Scientist: An arginine sits in a loop beside a hydrophobic strand of our target, a putative restriction endonuclease domain-containing protein from Actinomycetota.

The target is: MEVMTSGRTPTAGSGPMTVSDLGGMPNDGRRYELIDGVLVVSPAPGTRHQSVVGKLFAILDAACPPNLAVIIAPYAVRDGDSVELQPDVLVGNVDDFTAQDLPTPPLLAVEVLSPSTALHDLNTKKAAYERLSVPSYWIIDPTAVTFTVFELEDGRYVEKATVAGSESLVVQLPYPVEVTPVDLLGPFR

The starting 88-residue minibinder is: RIYKVLIFDDPDEELLLLLAFFLKRLLKNFDFDDDDDDDDDDDRIVVTFTDEDGEIVTFSISFDDLSEDMTVEELYEILRRAAERARQ

Structure prediction before any mutation:
Amino acid sequence: MEVMTSGRTPTAGSGPMTVSDLGGMPNDGRRYELIDGVLVVSPAPGTRHQSVVGKLFAILDAACPPNLAVIIAPYAVRDGDSVELQPDVLVGNVDDFTAQDLPTPPLLAVEVLSPSTALHDLNTKKAAYERLSVPSYWIIDPTAVTFTVFELEDGRYVEKATVAGSESLVVQLPYPVEVTPVDLLGPFR
Amino acid sequence: RIYKVLIFDDPDEELLLLLAFFLKRLLKNFDFDDDDDDDDDDDRIVVTFTDEDGEIVTFSISFDDLSEDMTVEELYEILRRAAERARQ
């Protein structure tokens, strides 16, 4: 980990930026997020990342109850003026969406790891979704070919399961689905 | 007030220009006449990024070193030079 080579990593919650300060960000393929006032910029996703997103969307959509919706990034989940997150995949109640965003917590947030952002997704974004009380948080690692499920218990995420490769997991939240990590890679295994 | 930016990439010219536009917008609301601010409240932008070698690099620009009249081009050059110095 090279975090300390030139200075200290900024701490969560110390930045004063707001959602309104994100106005004017370009549609350039980069992802712009706000986590407790810190502007976070991520590069455009690659092929394997996008294959995972697409395959997972298809699985979730096929089983999705009529009162819920599955949405993929870019799409904003907002909490007041200090948080704007864009999970790779989310599930939420149809009635909670506005025409432009989701201003309340989704039922599920999913992050698909990339090498440059993996520690951020495992630490900072996990804590952010936990503070928003998102009931279920999934992490998919296309490199390790793993699928990890966190569920909220007494305000804290508990890792419920991790499966790898051809091993399948049936999750019950947000609704019953079966996920096999290697199948999410599609033809890009 | 500290405006933090975390970039998971080595910023290119386009991203630095974007930050210059963003910084220009922030400067519109900054009170350049308030010299009696507590030194603990120095306004600045702090940028942390990952260079092309994977190294974490941080630089900071105090609003006290800027002026309301600076153009986006001038702000871009300030950001570009700060990033270059930080990479060394």
């Amino acid at each position: 980990m090279e975090v300390m080579t030139s200075g200290r990593t900024p701490t969560a919650g110390s930045g004063p930026m707001t959602v309104s300060d994100l106005g004017g960000m370009p549609n350039d393929g980069r992802r712009y997020e706000l986590i407790d006032g810190v502007l976070v910029v991520s590069p455009a996703p690659g092929t394997r990342h996008q294959s995972v997103v697409g395959k997972l969307f298809a699985i979730l959509d096929a089983a999705c109850p009529p009162n819920l919706a599955v949405i993929i990034a870019p799409y904003a989940v907002r909490d007041g003026d200090s948080v704007e997150l864009q999970p790779d995949v989310l599930v939420g109640n149809v009635d909670d969406f506005t025409a432009q965003d989701l201003p309340t917590p989704p039922l599920l947030a999913v992050e698909v790891l990339s090498p440059s952002t993996a520690l951020h997704d495992l630490n900072t974004k996990k804590a952010a979704y936990e503070r928003l009380s998102v009931p279920s948080y999934w992490i998919i690692d296309p490199t390790a070919v793993t699928f990890t499920v966190f569920e909220l218990e007494d305000g804290r995420y508990v890792e419920k399961a991790t499966v790898a490769g051809s091993e399948s997991l049936v999750v019950q939240l947000p609704y019953p689905v079966e996920v096999t990590p290697v199948d999410l890679l599609g033809p890009f295994r | 007030r500290i405006y933090k930016v975390l970039i998971f990439d080595d910023p290119d010219e386009e991203l630095l220009l974007l930050l210059a536009f963003f910084l220009k917008r922030l400067l519109k609301n900054f009170d350049f006449d308030d010299d009696d601010d507590d030194d603990d409240d120095d306004d600045r932008i702090v940028v942390t990024f990952t260079d092309e070698d994977g190294e974490i690099v941080t630089f900071s620009i105090s609003f006290d070193d800027l002026s309301e009249d600076m153009t986006v081009e001038e702000l871009y050059e300030i950001l570009r030079r700060a990033a270059e110095r930080a990479r060394q």

Colleague: That is target R30, which forms a salt bridge with binder D12. The binder's first strand pairs with the backbone of target L39 and V41, while its first helix covers target M17, M25, P26 and Y32. These structures and all the binding effects, however plausible, are computed rather than measured.

Scientist: Taking the best design so far as the parent, what is the binding consequence of V5L with D12G?

Colleague: Reduced binding is predicted. Strand position 5 still touches target L39, but glycine in the loop loses the salt bridge to target R30, and the binder shifts. Either mutation could be responsible.

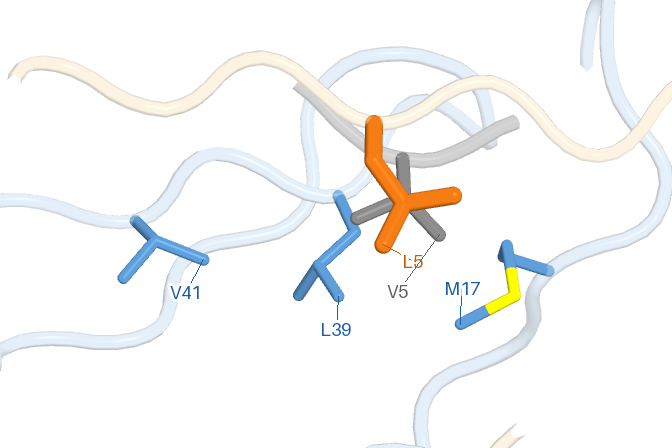
V5L near target M17, L39 and V41, with the old side chain gray, the new orange and target residues blue. Only one of the repeated predictions is pictured each time, with dashes for its possible hydrogen bonds; only those that persist from model to model count as bonds in the text.

Scientist: What do Y3R and E14A do to affinity?

Colleague: Predicted affinity holds steady. Strand position 3 trades packing on target P16 and M17 for hydrogen bonds to the backbone of target S14 and G15. In the helix, alanine removes a like charge near target D28. Gains and losses may cancel.

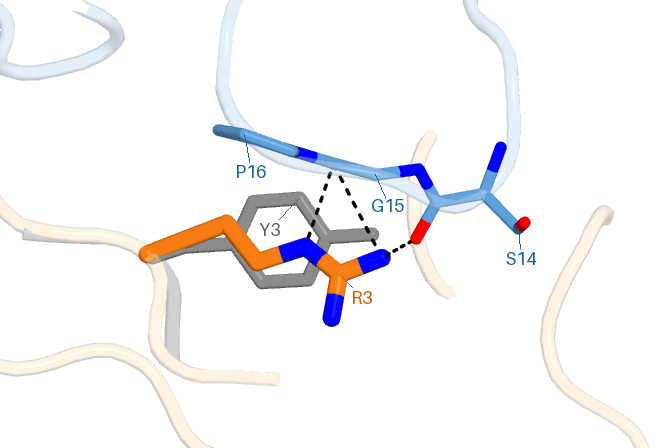
Y3R near target S14, G15 and P16, with the old binder overlaid on the new pose.

Scientist: Is the I7L, F22R variant a stronger binder?

Colleague: No, it is predicted to be far weaker. Strand position 7 keeps touching target V41. Helix position 22 gains a salt bridge to target D21 but leaves target M17 and M25, probably a poor exchange for hydrophobic packing.

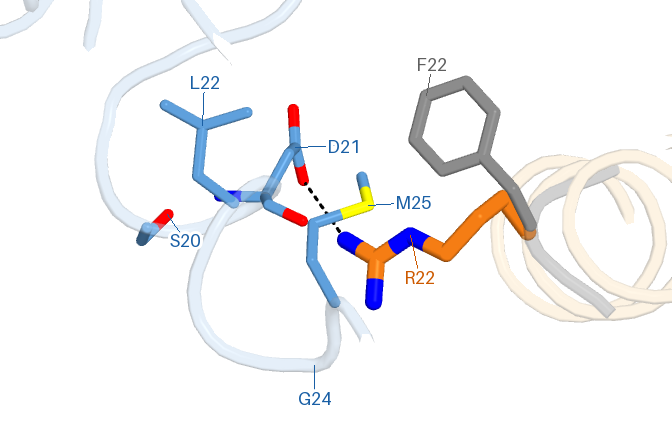
F22R near target D21 and M25, with the old binder overlaid on the new pose.

Scientist: Should V5I with L15W go into affinity maturation?

Colleague: No, modelled binding falls sharply. Position 5 still meets target L39, and helix position 15 still meets target R30 and V41. Tryptophan may be too bulky, but the contacts don't explain the drop.

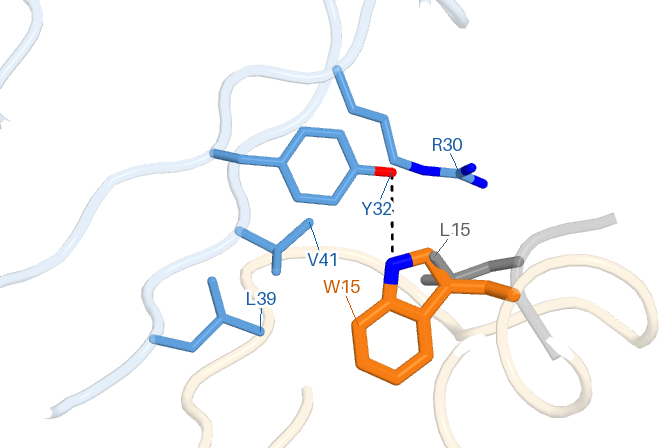
L15W near target R30, Y32, L39 and V41.

Scientist: Should R1Q with L6I be avoided?

Colleague: Not necessarily; the pair is predicted to be neutral. The binder's first residue largely lets go of target P16, while isoleucine keeps the strand pairing and adds contact with target V38.

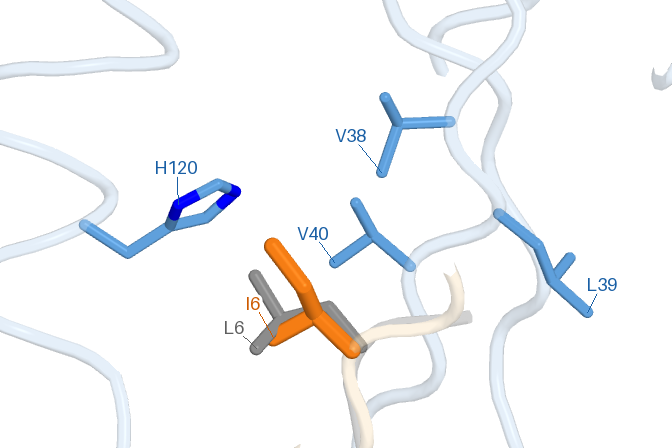
L6I near target V38, L39 and V40.

Scientist: Summarise the effect of V5K with R25Q.

Colleague: Greatly reduced binding is predicted. No reliable pose emerges, so the new contacts are unknown. In the parent, helix residue R25 only grazes the target, whereas V5 rests on target L39, where a charge plausibly fits badly.

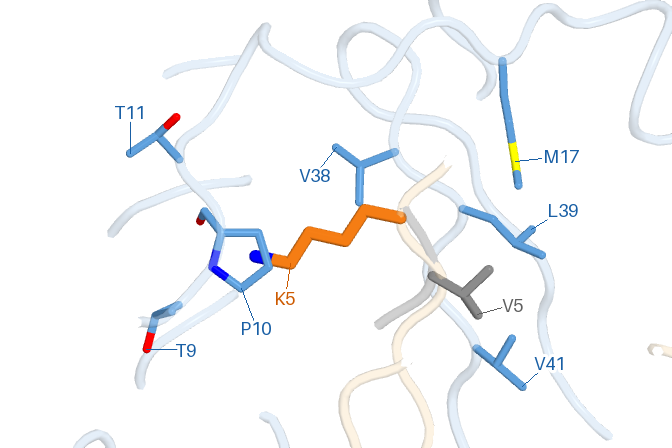
V5K laid onto the earlier pose, near target M17, L39 and V41.

Scientist: How do L6I and D9E affect affinity?

Colleague: They raise predicted affinity, and this variant becomes the parent. Isoleucine packs against target P10 and V38. Loop residue D9 only brushed target P43; the longer glutamate packs there and forms a salt bridge with target R30. Since L6I was neutral alongside R1Q, that reach may be what matters, though D9E is never tried alone.

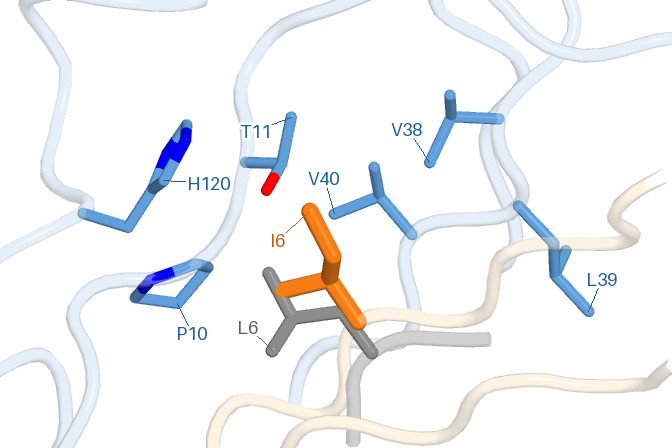
L6I near target P10, V38 and V40.

Scientist: Does I56V with F59Y bind more strongly?

Colleague: No, it is expected to bind about as well. Both sit in the third strand. Valine loses a seemingly dispensable contact with target P10, and position 59 has no lasting contact either way.

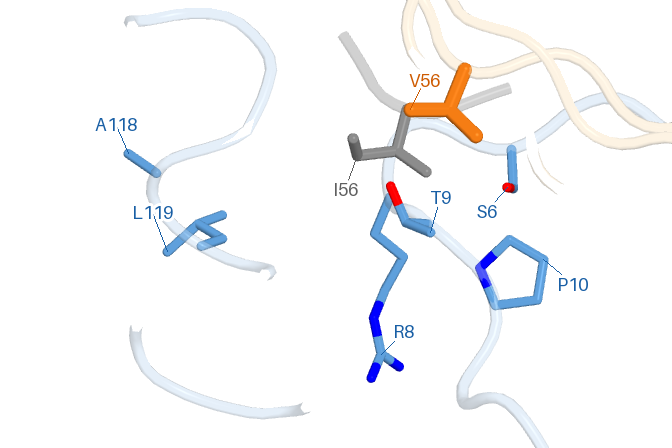
I56V near target R8, T9 and P10.

Scientist: Are Y3F and I61L worth carrying forward?

Colleague: They are optional; computed binding is unaffected, and the parent stays. The ring at position 3 keeps target P16 and swaps target M17 for G15, suggesting the hydroxyl matters little. Third-strand position 61 loses only a glancing touch on target M1.

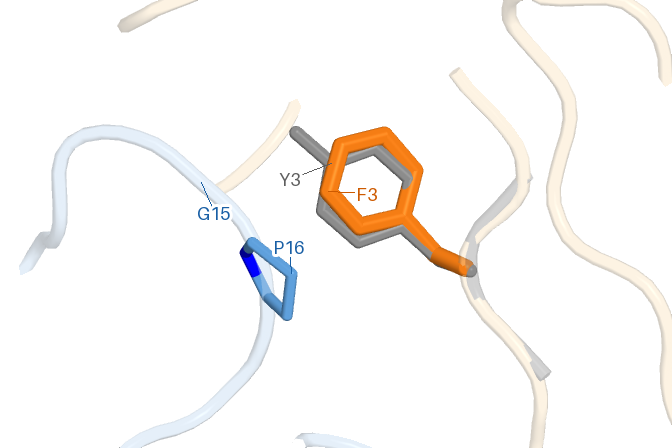
Y3F near target G15 and P16, with the old binder overlaid on the new pose.

Scientist: Should we avoid V5Q with V57T?

Colleague: Yes, predicted binding drops steeply. Glutamine scarcely reaches target L39, and the binder adopts a different pose. Third-strand position 57 had only skimmed target T5, so polarity at position 5 is the likelier cause.

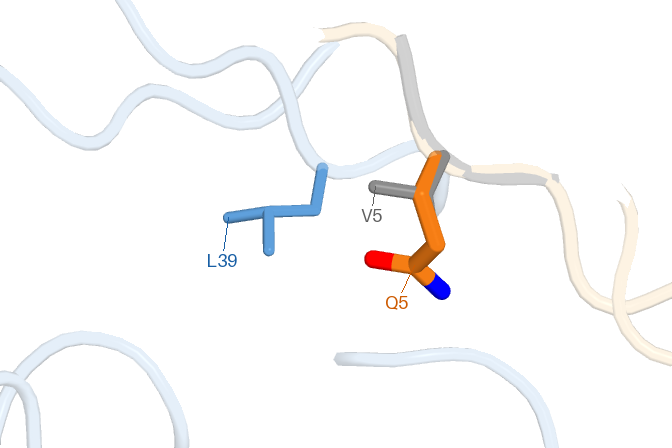
V5Q near target L39, with the old binder overlaid on the new pose.

Scientist: What follows from K4G with E9G?

Colleague: Weaker predicted binding. Strand position 4 keeps its backbone bond to target L39 but loses target V38, while position 9 loses target R30 and P43. Glycines may also loosen the binder's backbone.

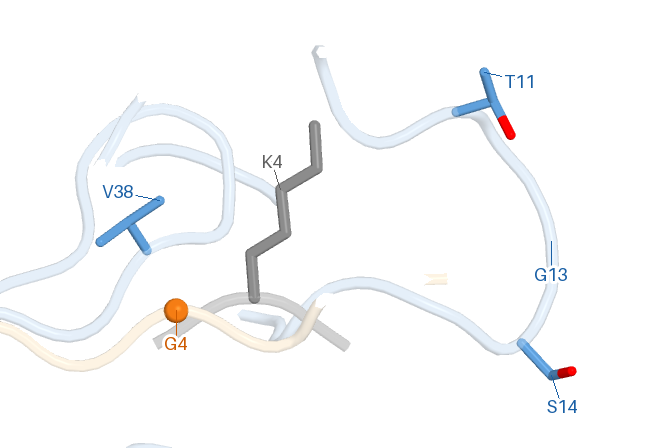
K4G near target S14 and V38.

Scientist: What do L18M and D40E do to affinity?

Colleague: They raise it in the prediction, giving a new parent. Helix position 18 touches target M25, P26 and Y32 before and after, and loop position 40 has no stable contact. Flexible methionine may fit that patch better, but the unchanged contacts leave this open.

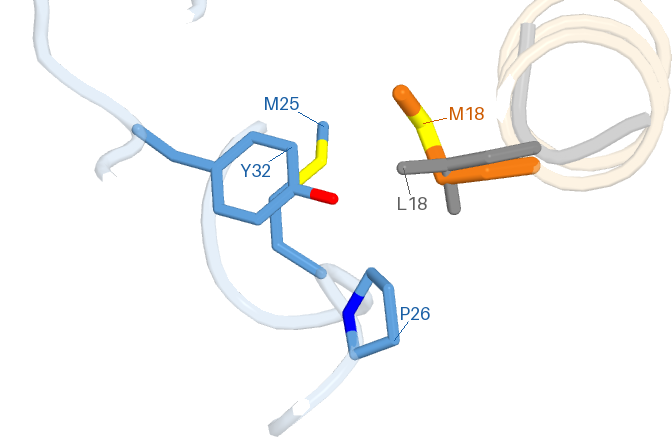
L18M near target M25, P26 and Y32.

Scientist: Is the Y3F, F8L variant stronger?

Colleague: No, modelled binding is similar. Position 3 retains target P16 and M17. Loop position 8 keeps target V40 and its backbone bond to target V41, exchanging target S116, T117 and H120 for S42 and D121. A smaller hydrophobic residue apparently suffices.

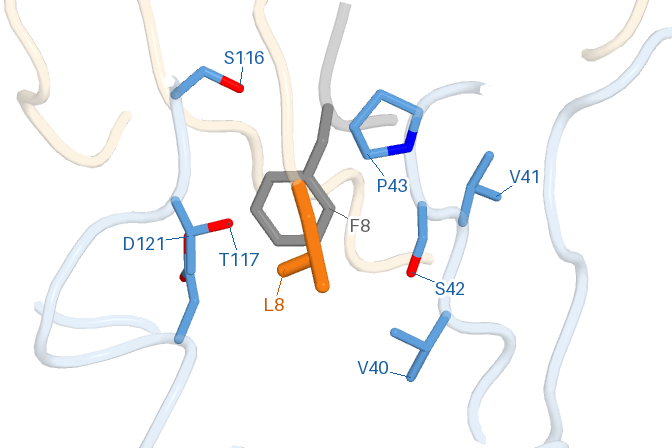
F8L near target V40, S42, S116 and D121.

Scientist: Do S62R and S67D belong in a maturation round?

Colleague: They are optional, with no predicted effect. Neither third-strand position 62 nor loop position 67 steadily touches the target, before or after.

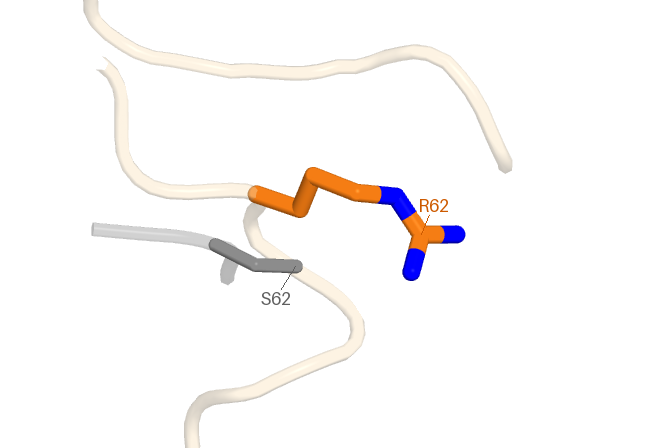
S62R, with no target residue close enough to draw.

Scientist: Is I7Y with F8R something to avoid?

Colleague: Yes, computed binding drops. Tyrosine still meets target V41, and arginine gains a hydrogen bond to target S42 and a salt bridge to target D121. But arginine leaves target S116, T117 and H120, binder L15 loses target V41, and binder F22 loses target M25. The lost packing may outweigh the polar gains.

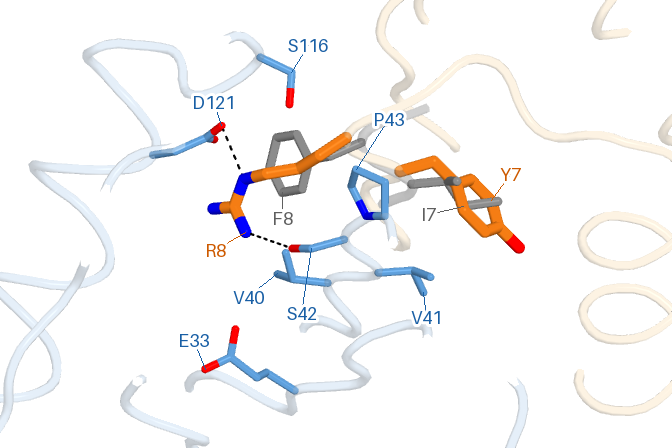
F8R and I7Y near target V41, S42 and D121.

Scientist: Sum up E9L with M18I.

Colleague: Binding is expected to weaken. Leucine keeps target P43 but cannot form the salt bridge to target R30. Branched isoleucine keeps target P26 but loses target M25 and Y32. Both losses could contribute.

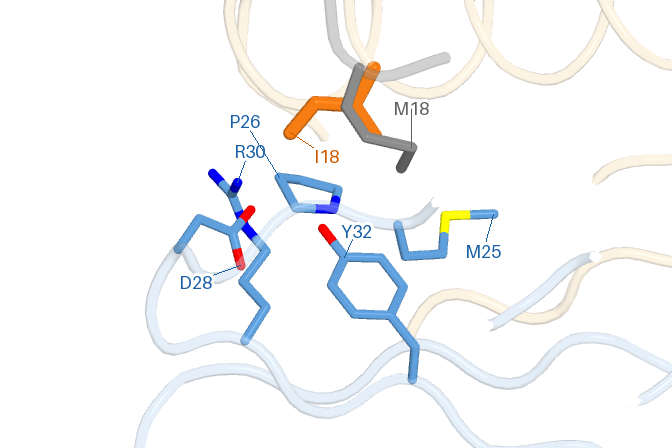
M18I near target M25, P26 and Y32.

Scientist: What happens to affinity with K4H and F22M?

Colleague: Nothing meaningful is predicted. Histidine keeps target V38 and trades a hydrogen bond to the backbone of target S14 for contact with target T11. Methionine preserves packing on target M17 and M25 and adds target L39, so position 22 may not need a ring.

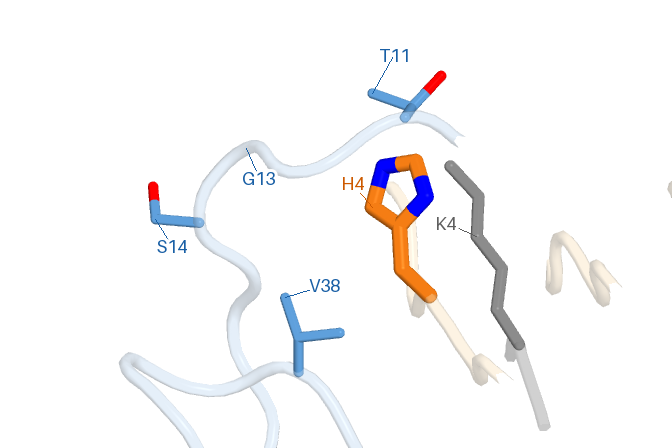
K4H near target T11, S14 and V38.

Scientist: Does K4R with E9D make a stronger binder?

Colleague: No, a weaker one is predicted. Arginine keeps target V38 but loses the bond to target S14, and aspartate keeps target P43 but loses target R30. Both charges are preserved, which suggests side-chain geometry matters.

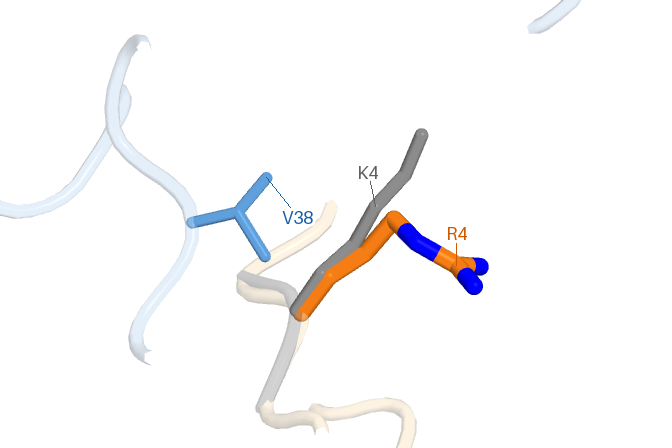
K4R near target V38, with the old binder overlaid on the new pose.

Scientist: Which design is best overall?

Colleague: The one carrying L6I, D9E, L18M and D40E, predicted to bind far better than the start.

Its sequence is: RIYKVIIFEDPDEELLLMLAFFLKRLLKNFDFDDDDDDDEDDDRIVVTFTDEDGEIVTFSISFDDLSEDMTVEELYEILRRAAERARQ

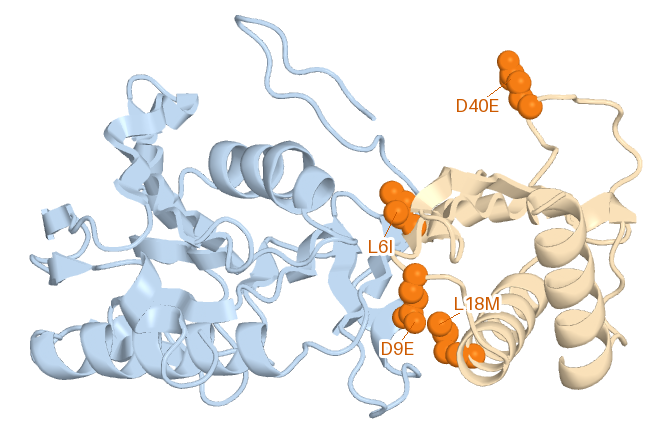
The final complex, with the target pale blue, the binder pale orange and side chains that differ from the start as orange spheres.

Scientist: So what does this target want from a binder?

Colleague: The predictions favor a strand paired with target L39 and V41, with valine at binder position 5 and hydrophobic side chains at 6 to 8. They favor glutamate at 9 and aspartate at 12, both reaching target R30. On the helix, they favor leucine at 15, methionine at 18 against target M25, P26 and Y32, and phenylalanine or methionine at 22 against target M17 and M25.

They disfavor replacing binder V5, shortening or neutralising those acids, tryptophan at 15, and arginine at 8 or 22, even when it forms a new salt bridge. Because the mutations come in pairs, each single-position preference remains an inference.